Student: The target is a glutaredoxin domain-containing protein from Verrucomicrobiota, possibly just one domain of it, and the binder is a nanobody.

Target sequence: MRLVSMTPILYVKMGCPYCKAATDYLDERGIGYEKVDVRGSDSGMKKLQDLSGQTKTPTMDWNGEVLADFGTDELEEFLKDKVAA

Starting nanobody: QVQLVESGGSLVQPGGSLRLSCAASGRTSSINAMGWFRQAPGKEREFVAAITSILGTINYADSAKGRFTLSRDNTKNTVYLQMNSLKPDDTAVYYCAALKVYTRNTENVPYDYWGQGTQVTVSS

Modelled complex:
């Protein structure tokens, strides 16, 4: 039996070009996510640090699998077996 | 649990070459980057090089660029560090390390798994 995936969480800093690239990539493909702007959230920044060991963005938590400090090439490869599932 | 086993550390002359190997075993599917750190006596451990699992991107510390080459076998469970043009300043214990987290930048993050280290000594 397959569990329904929770909505992925994307940690961003507003104005970050790599973050815009990540959201554009996800939006264009209709992939849902929750966006957390870590500059506006102390708890969001702490969660980012706890998950990745760093403060870099974009960072995505995909049901417990963490992709940190990534570009769209990494995102595309990471998602191949997750979106298809 | 992942185990990392280094080999290849030796005494070499300045200008010489040496190839280090690190073999991973256990739950190796959880590894998302592998690489090398080194620690000279009285100094902090420093990043040397690492390769990511997703795209195979290799990052090198400035001190390694041009002289060291990181590579990976077809199974992705063994990494190699080819060290050329060795200098006395390269003398250190070299540690293999592995990350569970996917990340493009492998240099300034805490690593999850560590080997026991292998000694490299560059002396005439």
């Amino acid at each position: 039996m397959r569990l329904v995936s929770m909505t992925p969480i994307l940690y961003v800093k507003m104005g970050c070009p790599y973050c815009k690239a990540a959201t554009d990539y996800l939006d264009e493909r209709g992939i849902g996510y929750e966006k957390v702007d870590v500059r506006g959230s102390d708890s969001g920044m702490k969660k980012l640090q706890d998950l990745s060991g760093q403060t870099k963005t974009p960072t995505m938590d995909w049901n417990g699998e963490v992709l940190a400090d990534f570009g769209t090439d990494e995102l595309e490869e990471f998602l191949k077996d997750k979106v298809a599932a | 649990q992942v185990q990392l086993v280094e080999s290849g550390g030796s005494l070499v002359q300045p200008g010489g070459s040496l190839r280090l190997s690190c073999a991973a075993s256990g739950r190796t599917s959880s590894i998302n980057a592998m690489g090398w750190f080194r620690q000279a006596p009285g100094k902090e451990r420093e990043f040397v090089a690492a390769i990511t699992s997703i795209l195979g991107t290799i990052n090198y510390a400035d001190s390694a660029k041009g002289r060291f080459t990181l590579s990976r076998d077809n199974t992705k469970n063994t990494v190699y560090l080819q060290m050329n043009s060795l200098k006395p300043d390269d003398t250190a214990v070299y540690y293999c390390a592995a990350l569970k987290v996917y990340t493009r930048n492998t240099e300034n993050v805490p690593y999850d798994y560590w080997g026991q280290g292998t000694q490299v000594t560059v002396s005439s």

With each chain numbered sequentially, not by an antibody scheme, where do the two meet?

Tutor: The site takes in a target strand from V66 to A68, the loop after it with D69 and F70, and a helix carrying D73, E74, E77 and F78. G53 and Q54 lie on a neighboring loop. The nanobody's CDR3 runs along the strand, while I54 and L55 of its CDR2 lie against the acidic helix. All structures and binding effects here are computed, not measured, however plausible they seem.

Student: Each trial is compared with the baseline, the best design so far. What happens with Y102V and R104Y together in CDR3?

Tutor: The pair is computed to be unfavorable. In the starting design, Y102 forms backbone hydrogen bonds with the target's V66 and A68 and rests against L67 and F78, while R104 forms a salt bridge with D69. The changes remove a ring from one position and a positive charge from the other. The variant cannot be placed reliably, and either loss could be responsible.

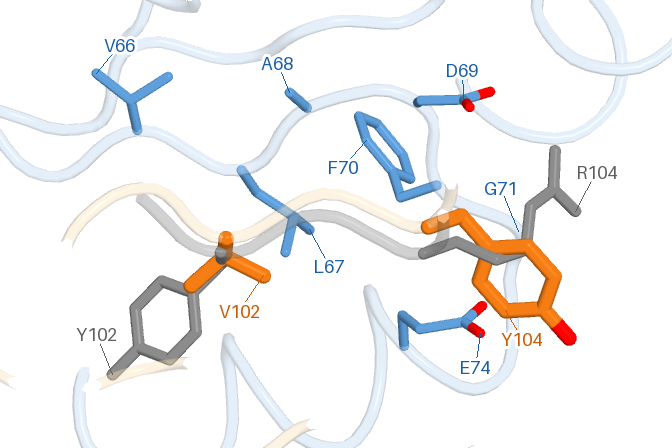
R104Y and Y102V laid onto the earlier pose near target V66 to G71 and E74, with old side chains gray, new ones orange and target residues blue. Here and below, any dashes link polar atoms that lie close in one sampled model; the discussion ignores those that don't recur across predictions.

Student: And Y102V with P110Y, also in CDR3?

Tutor: Predicted affinity falls, and the pose is again uncertain. The binder's P110 normally sits against target G53, and tyrosine is both bulkier and less constraining to the backbone. Y102V is common to both trials, which makes it a suspect, but it is never tested alone.

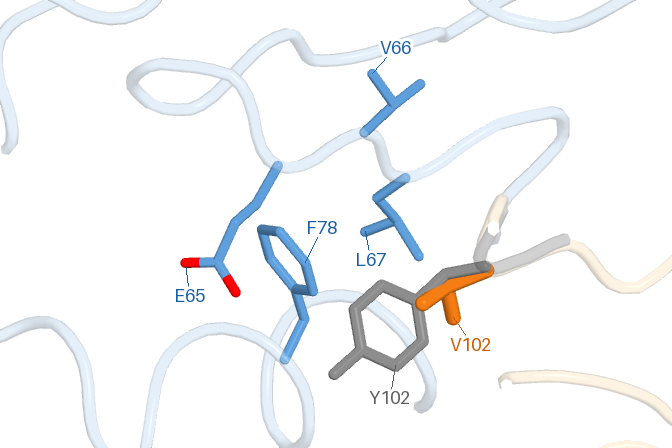
Y102V beside target E65, V66, L67 and F78.

Student: What about N108S in CDR3?

Tutor: The predicted effect is positive, so S108 enters the baseline. Neither asparagine nor serine touches the target consistently here. The binder's N105 does gain contact with target K56, so the smaller side chain may let the loop settle differently, but that is an inference.

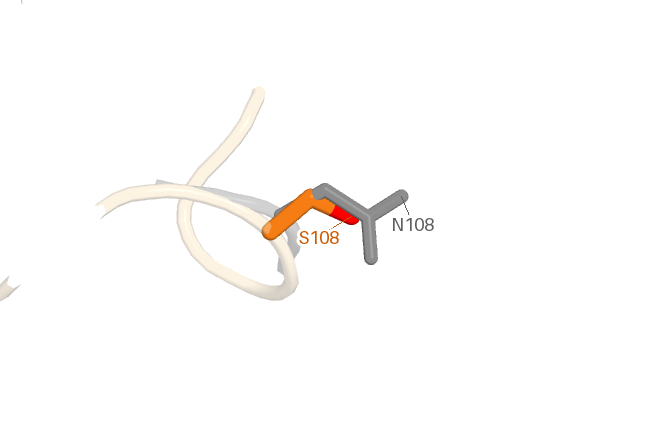
N108S, with no target residue close enough to draw.

Student: How does Y102W fare in the same loop?

Tutor: It is predicted to improve binding and is carried forward. In the current baseline, tyrosine touches the target's L67 and E74 and hydrogen-bonds to E74. Tryptophan gives up that bond but keeps both contacts and the backbone pairing with V66 and A68, and it also reaches F70. Its larger ring probably covers this hydrophobic patch more fully. Meanwhile, the binder's I54 gains contact with E74, and R104 moves its salt bridge from D69 to E74.

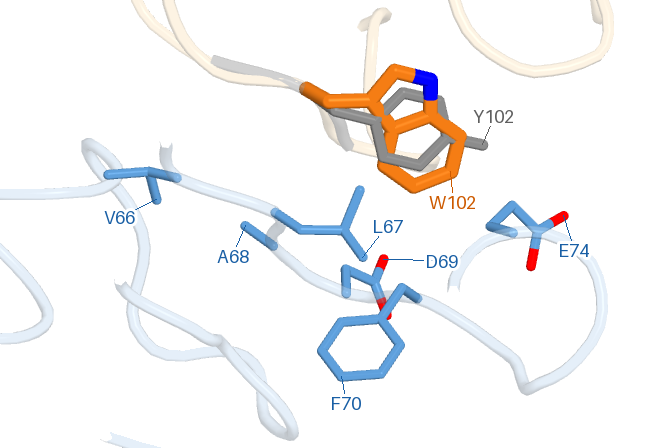
Y102W beside target V66 to F70 and E74.

Student: What does L55F do in CDR2?

Tutor: Predicted affinity rises, and F55 joins the baseline. Phenylalanine lies against the same target residues as leucine: D73, E74 and E77. Acidic side chains have nonpolar stems, which a broad ring might cover better, though the unchanged partners do not establish that.

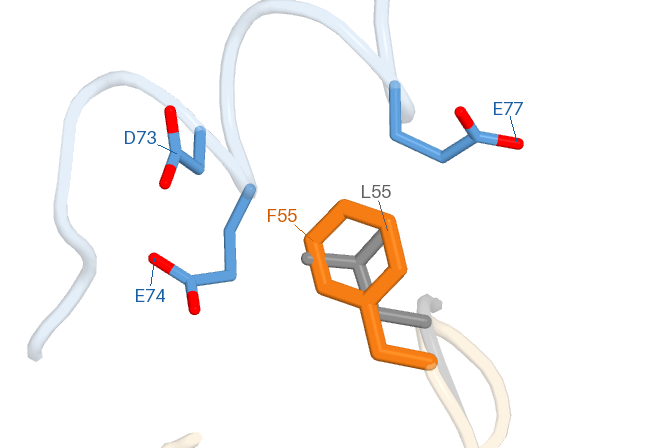
L55F beside target D73, E74 and E77.

Student: And A33V in CDR1?

Tutor: That change is computed to be favorable and is kept. Neither residue makes lasting contact with the target, so the interface offers no explanation. Valine could help support the binding loops from within the nanobody.

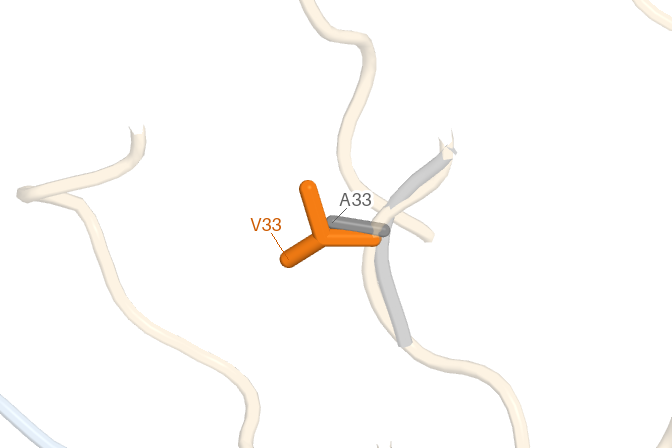
A33V, with no target residue near enough to show.

Student: R104K in CDR3 preserves the charge. What is the result?

Tutor: Predicted affinity falls sharply, so arginine stays. It touches the target's D69 and F70, hydrogen-bonds to the D69 backbone and forms a salt bridge with E74. Lysine keeps the salt bridge but loses its hold on D69 and F70. Charge alone seems insufficient: arginine's flat guanidinium group can donate hydrogen bonds in several directions, which may let it engage loop and helix together.

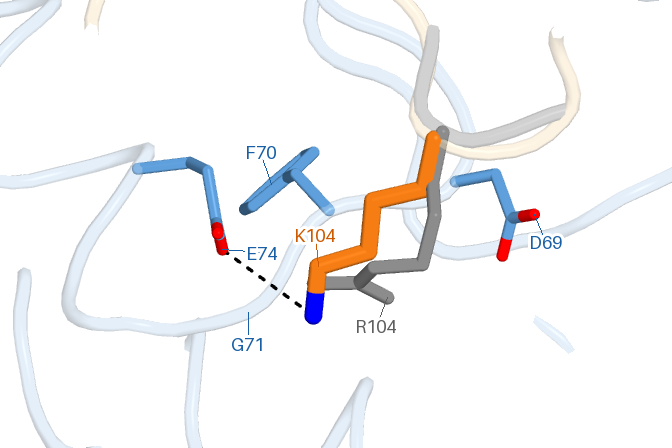
R104K beside target D69, F70, G71 and E74.

Student: What about V109E, further along CDR3?

Tutor: The predicted effect is strongly negative. The binder's valine rests against target Q54, whereas the glutamate variant has no dependable pose. A carboxylate is costly to remove from water, and the many acidic residues around this site may also repel it.

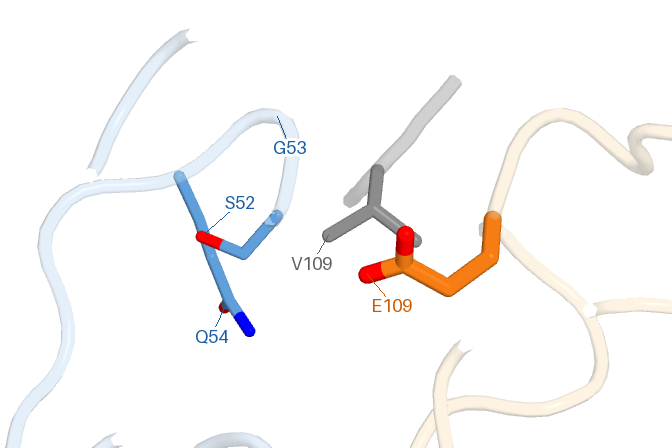
V109E beside target S52, G53 and Q54.

Student: And V101E, in the same loop?

Tutor: It is predicted to impair binding greatly. The binder's V101 makes a nonpolar contact with target V66, right beside the backbone pairing. Glutamate would put a charge against that hydrophobic surface. This is a plausible cause, but the variant's placement is too uncertain to confirm it.

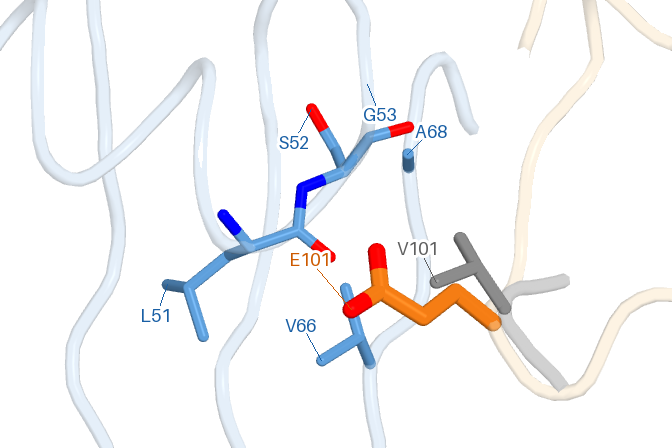
V101E laid onto the earlier pose near target L51, S52, G53, V66 and A68.

Student: I54V removes just one carbon from CDR2. What follows?

Tutor: It is computed to be highly unfavorable. The binder's isoleucine reaches E74, E77 and F78 on the target helix, while valine retains only E77. The extra length apparently matters for reaching the F78 ring and filling the space against the helix.

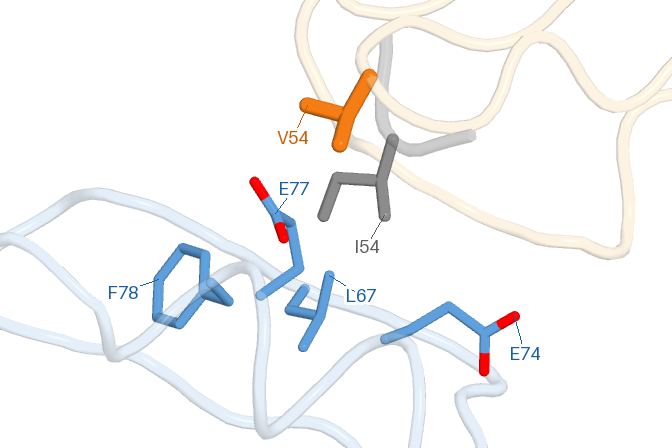
I54V beside target L67, E74, E77 and F78.

Student: What if I54V comes with T103N in CDR3?

Tutor: Predicted affinity again falls steeply, now without a trustworthy pose. In the baseline, T103 hydrogen-bonds to target Q54 and the A68 backbone, and also nestles against A68. Asparagine might not reproduce that geometry, but I54V alone already carries a large predicted penalty, so we cannot judge T103N separately.

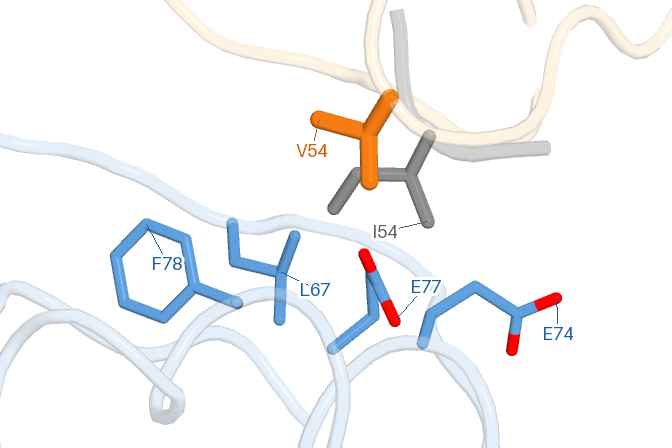
I54V laid onto the earlier pose near target L67, E74, E77 and F78.

Student: How about T103V with N105S, both in CDR3?

Tutor: Together they are predicted to impair binding severely. Valine resembles threonine in shape and still touches target A68, but without a hydroxyl it loses the hydrogen bonds to Q54 and A68. The binder's N105 hydrogen-bonds to Q54 and touches K56; serine bonds to Q54 through backbone and also bonds to K56. R104 loses contact with target F70 as well. The missing hydroxyl is an appealing explanation, though neither change is isolated.

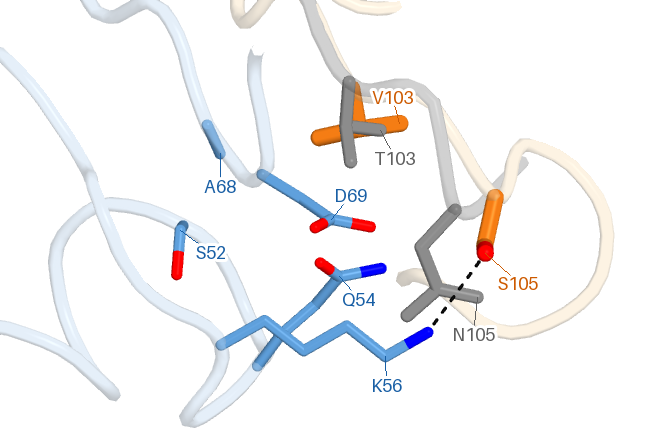
N105S and T103V beside target S52, Q54, K56, A68 and D69.

Student: Back in CDR2, what does I54F do?

Tutor: The predicted effect is about neutral, so isoleucine remains. Phenylalanine keeps the target's E74, E77 and F78 and adds L67. Taken with the valine result, this suggests that the position needs enough hydrophobic reach, beyond which extra bulk brings no clear benefit.

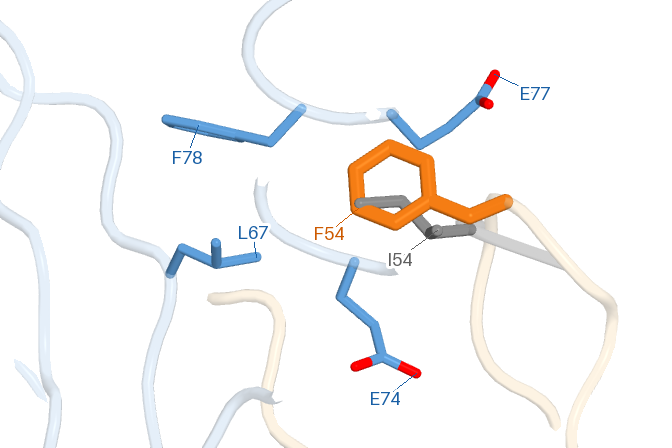
I54F beside target L67, E74, E77 and F78.

Student: And N105T in CDR3?

Tutor: Predicted affinity is essentially unchanged, and N105 stays. Threonine exchanges the hydrogen bond to target Q54 for bonds to K56 and D69, while the binder's T103 loses its bond to the A68 backbone. The gains and losses may cancel in a polar region that offers alternative partners.

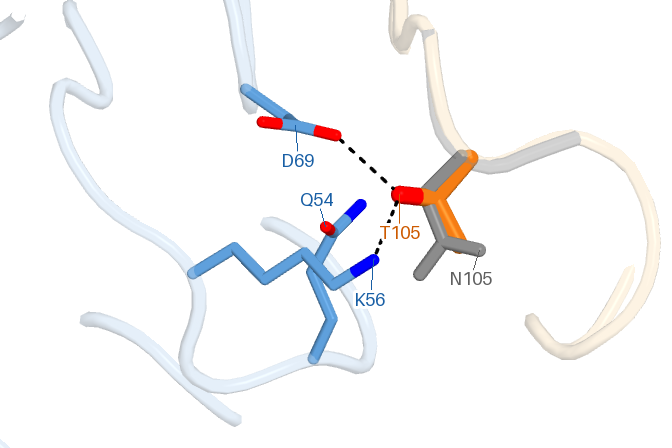
N105T beside target Q54, K56 and D69.

Student: What happens with V101S in that loop?

Tutor: Predicted affinity falls. Serine still touches target V66, but it is smaller and more polar than valine, so it probably makes a poorer hydrophobic contact. Nearby, the binder's T103 loses its bond to the A68 backbone, and R104 loses contact with F70.

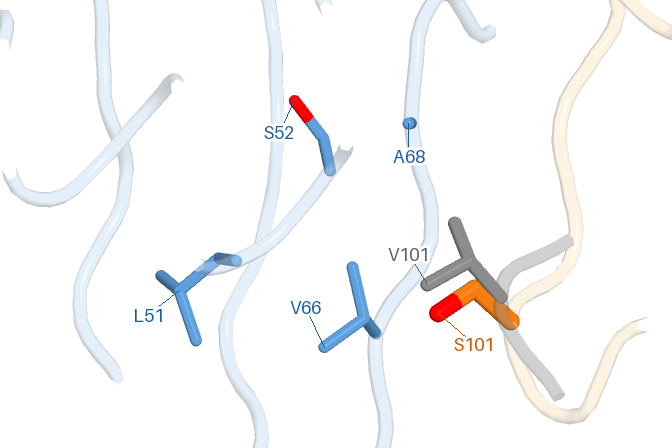
V101S beside target L51, S52, V66 and A68.

Student: What about F55T in CDR2?

Tutor: The change is computed to be very unfavorable. Phenylalanine spans the target's D73, E74 and E77, but threonine reaches only E74. The binder's I54 also loses E74, and T103 loses its bond to the A68 backbone. A short, uncharged side chain seems to give up coverage of the helix with nothing to compensate.

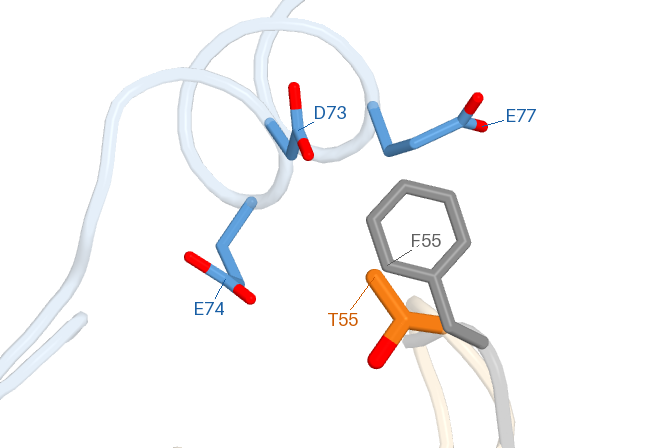
F55T beside target D73, E74 and E77.

Student: And F55K in CDR2 together with V101M in CDR3?

Tutor: The pair is predicted to improve binding and becomes the baseline. Methionine keeps target V66 and extends to S52 and A68. Lysine, like threonine, touches only E74, but its positive charge may suit the acidic helix, although no salt bridge appears. The binder's N105 gains a backbone hydrogen bond to D69. T103's bond to the A68 backbone and R104's contact with F70 are lost, so neither looks essential. We cannot divide the credit between the changes.

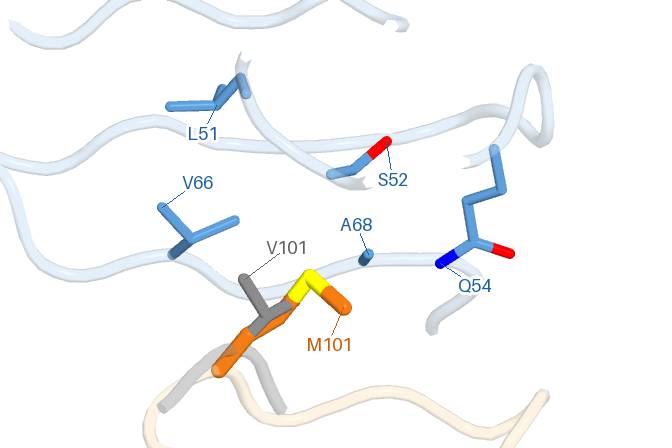
V101M beside target L51, S52, Q54, V66 and A68.

Student: Which design comes out best overall?

Tutor: That one, which carries A33V, L55K, V101M, Y102W and N108S relative to the start. Its predicted binding is far better, and its interface is modelled with confidence.

Final nanobody: QVQLVESGGSLVQPGGSLRLSCAASGRTSSINVMGWFRQAPGKEREFVAAITSIKGTINYADSAKGRFTLSRDNTKNTVYLQMNSLKPDDTAVYYCAALKMWTRNTESVPYDYWGQGTQVTVSS

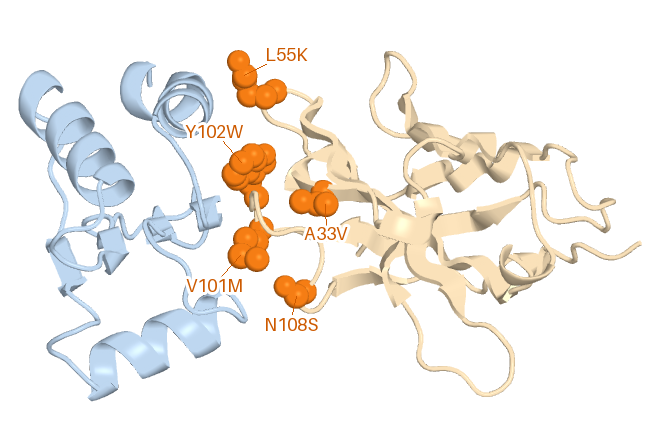
The whole final complex, with the target pale blue, the binder pale orange and side chains that differ from the start as orange spheres.

Student: So what does this target want from a binder?

Tutor: The predictions favor a CDR3 whose backbone pairs with the target's V66 and A68, with tryptophan at binder position 102 covering L67 and F70. They favor a nonpolar valine or methionine at 101 against V66, and arginine at 104 linking D69 with E74. Threonine at 103 is worth retaining for its bond to Q54, though it is never changed alone, while 105 accepts asparagine or threonine. Away from the interface, V33 and S108 are favored for unclear reasons.

Against the target helix, binder position 54 needs a hydrophobe that reaches F78, such as isoleucine or phenylalanine. Position 55 does well with phenylalanine, or with lysine when accompanied by M101. The predictions argue against shrinking these CDR2 side chains to V54 or T55, replacing R104 with lysine, placing serine at 101, or putting glutamate at 101 or 109.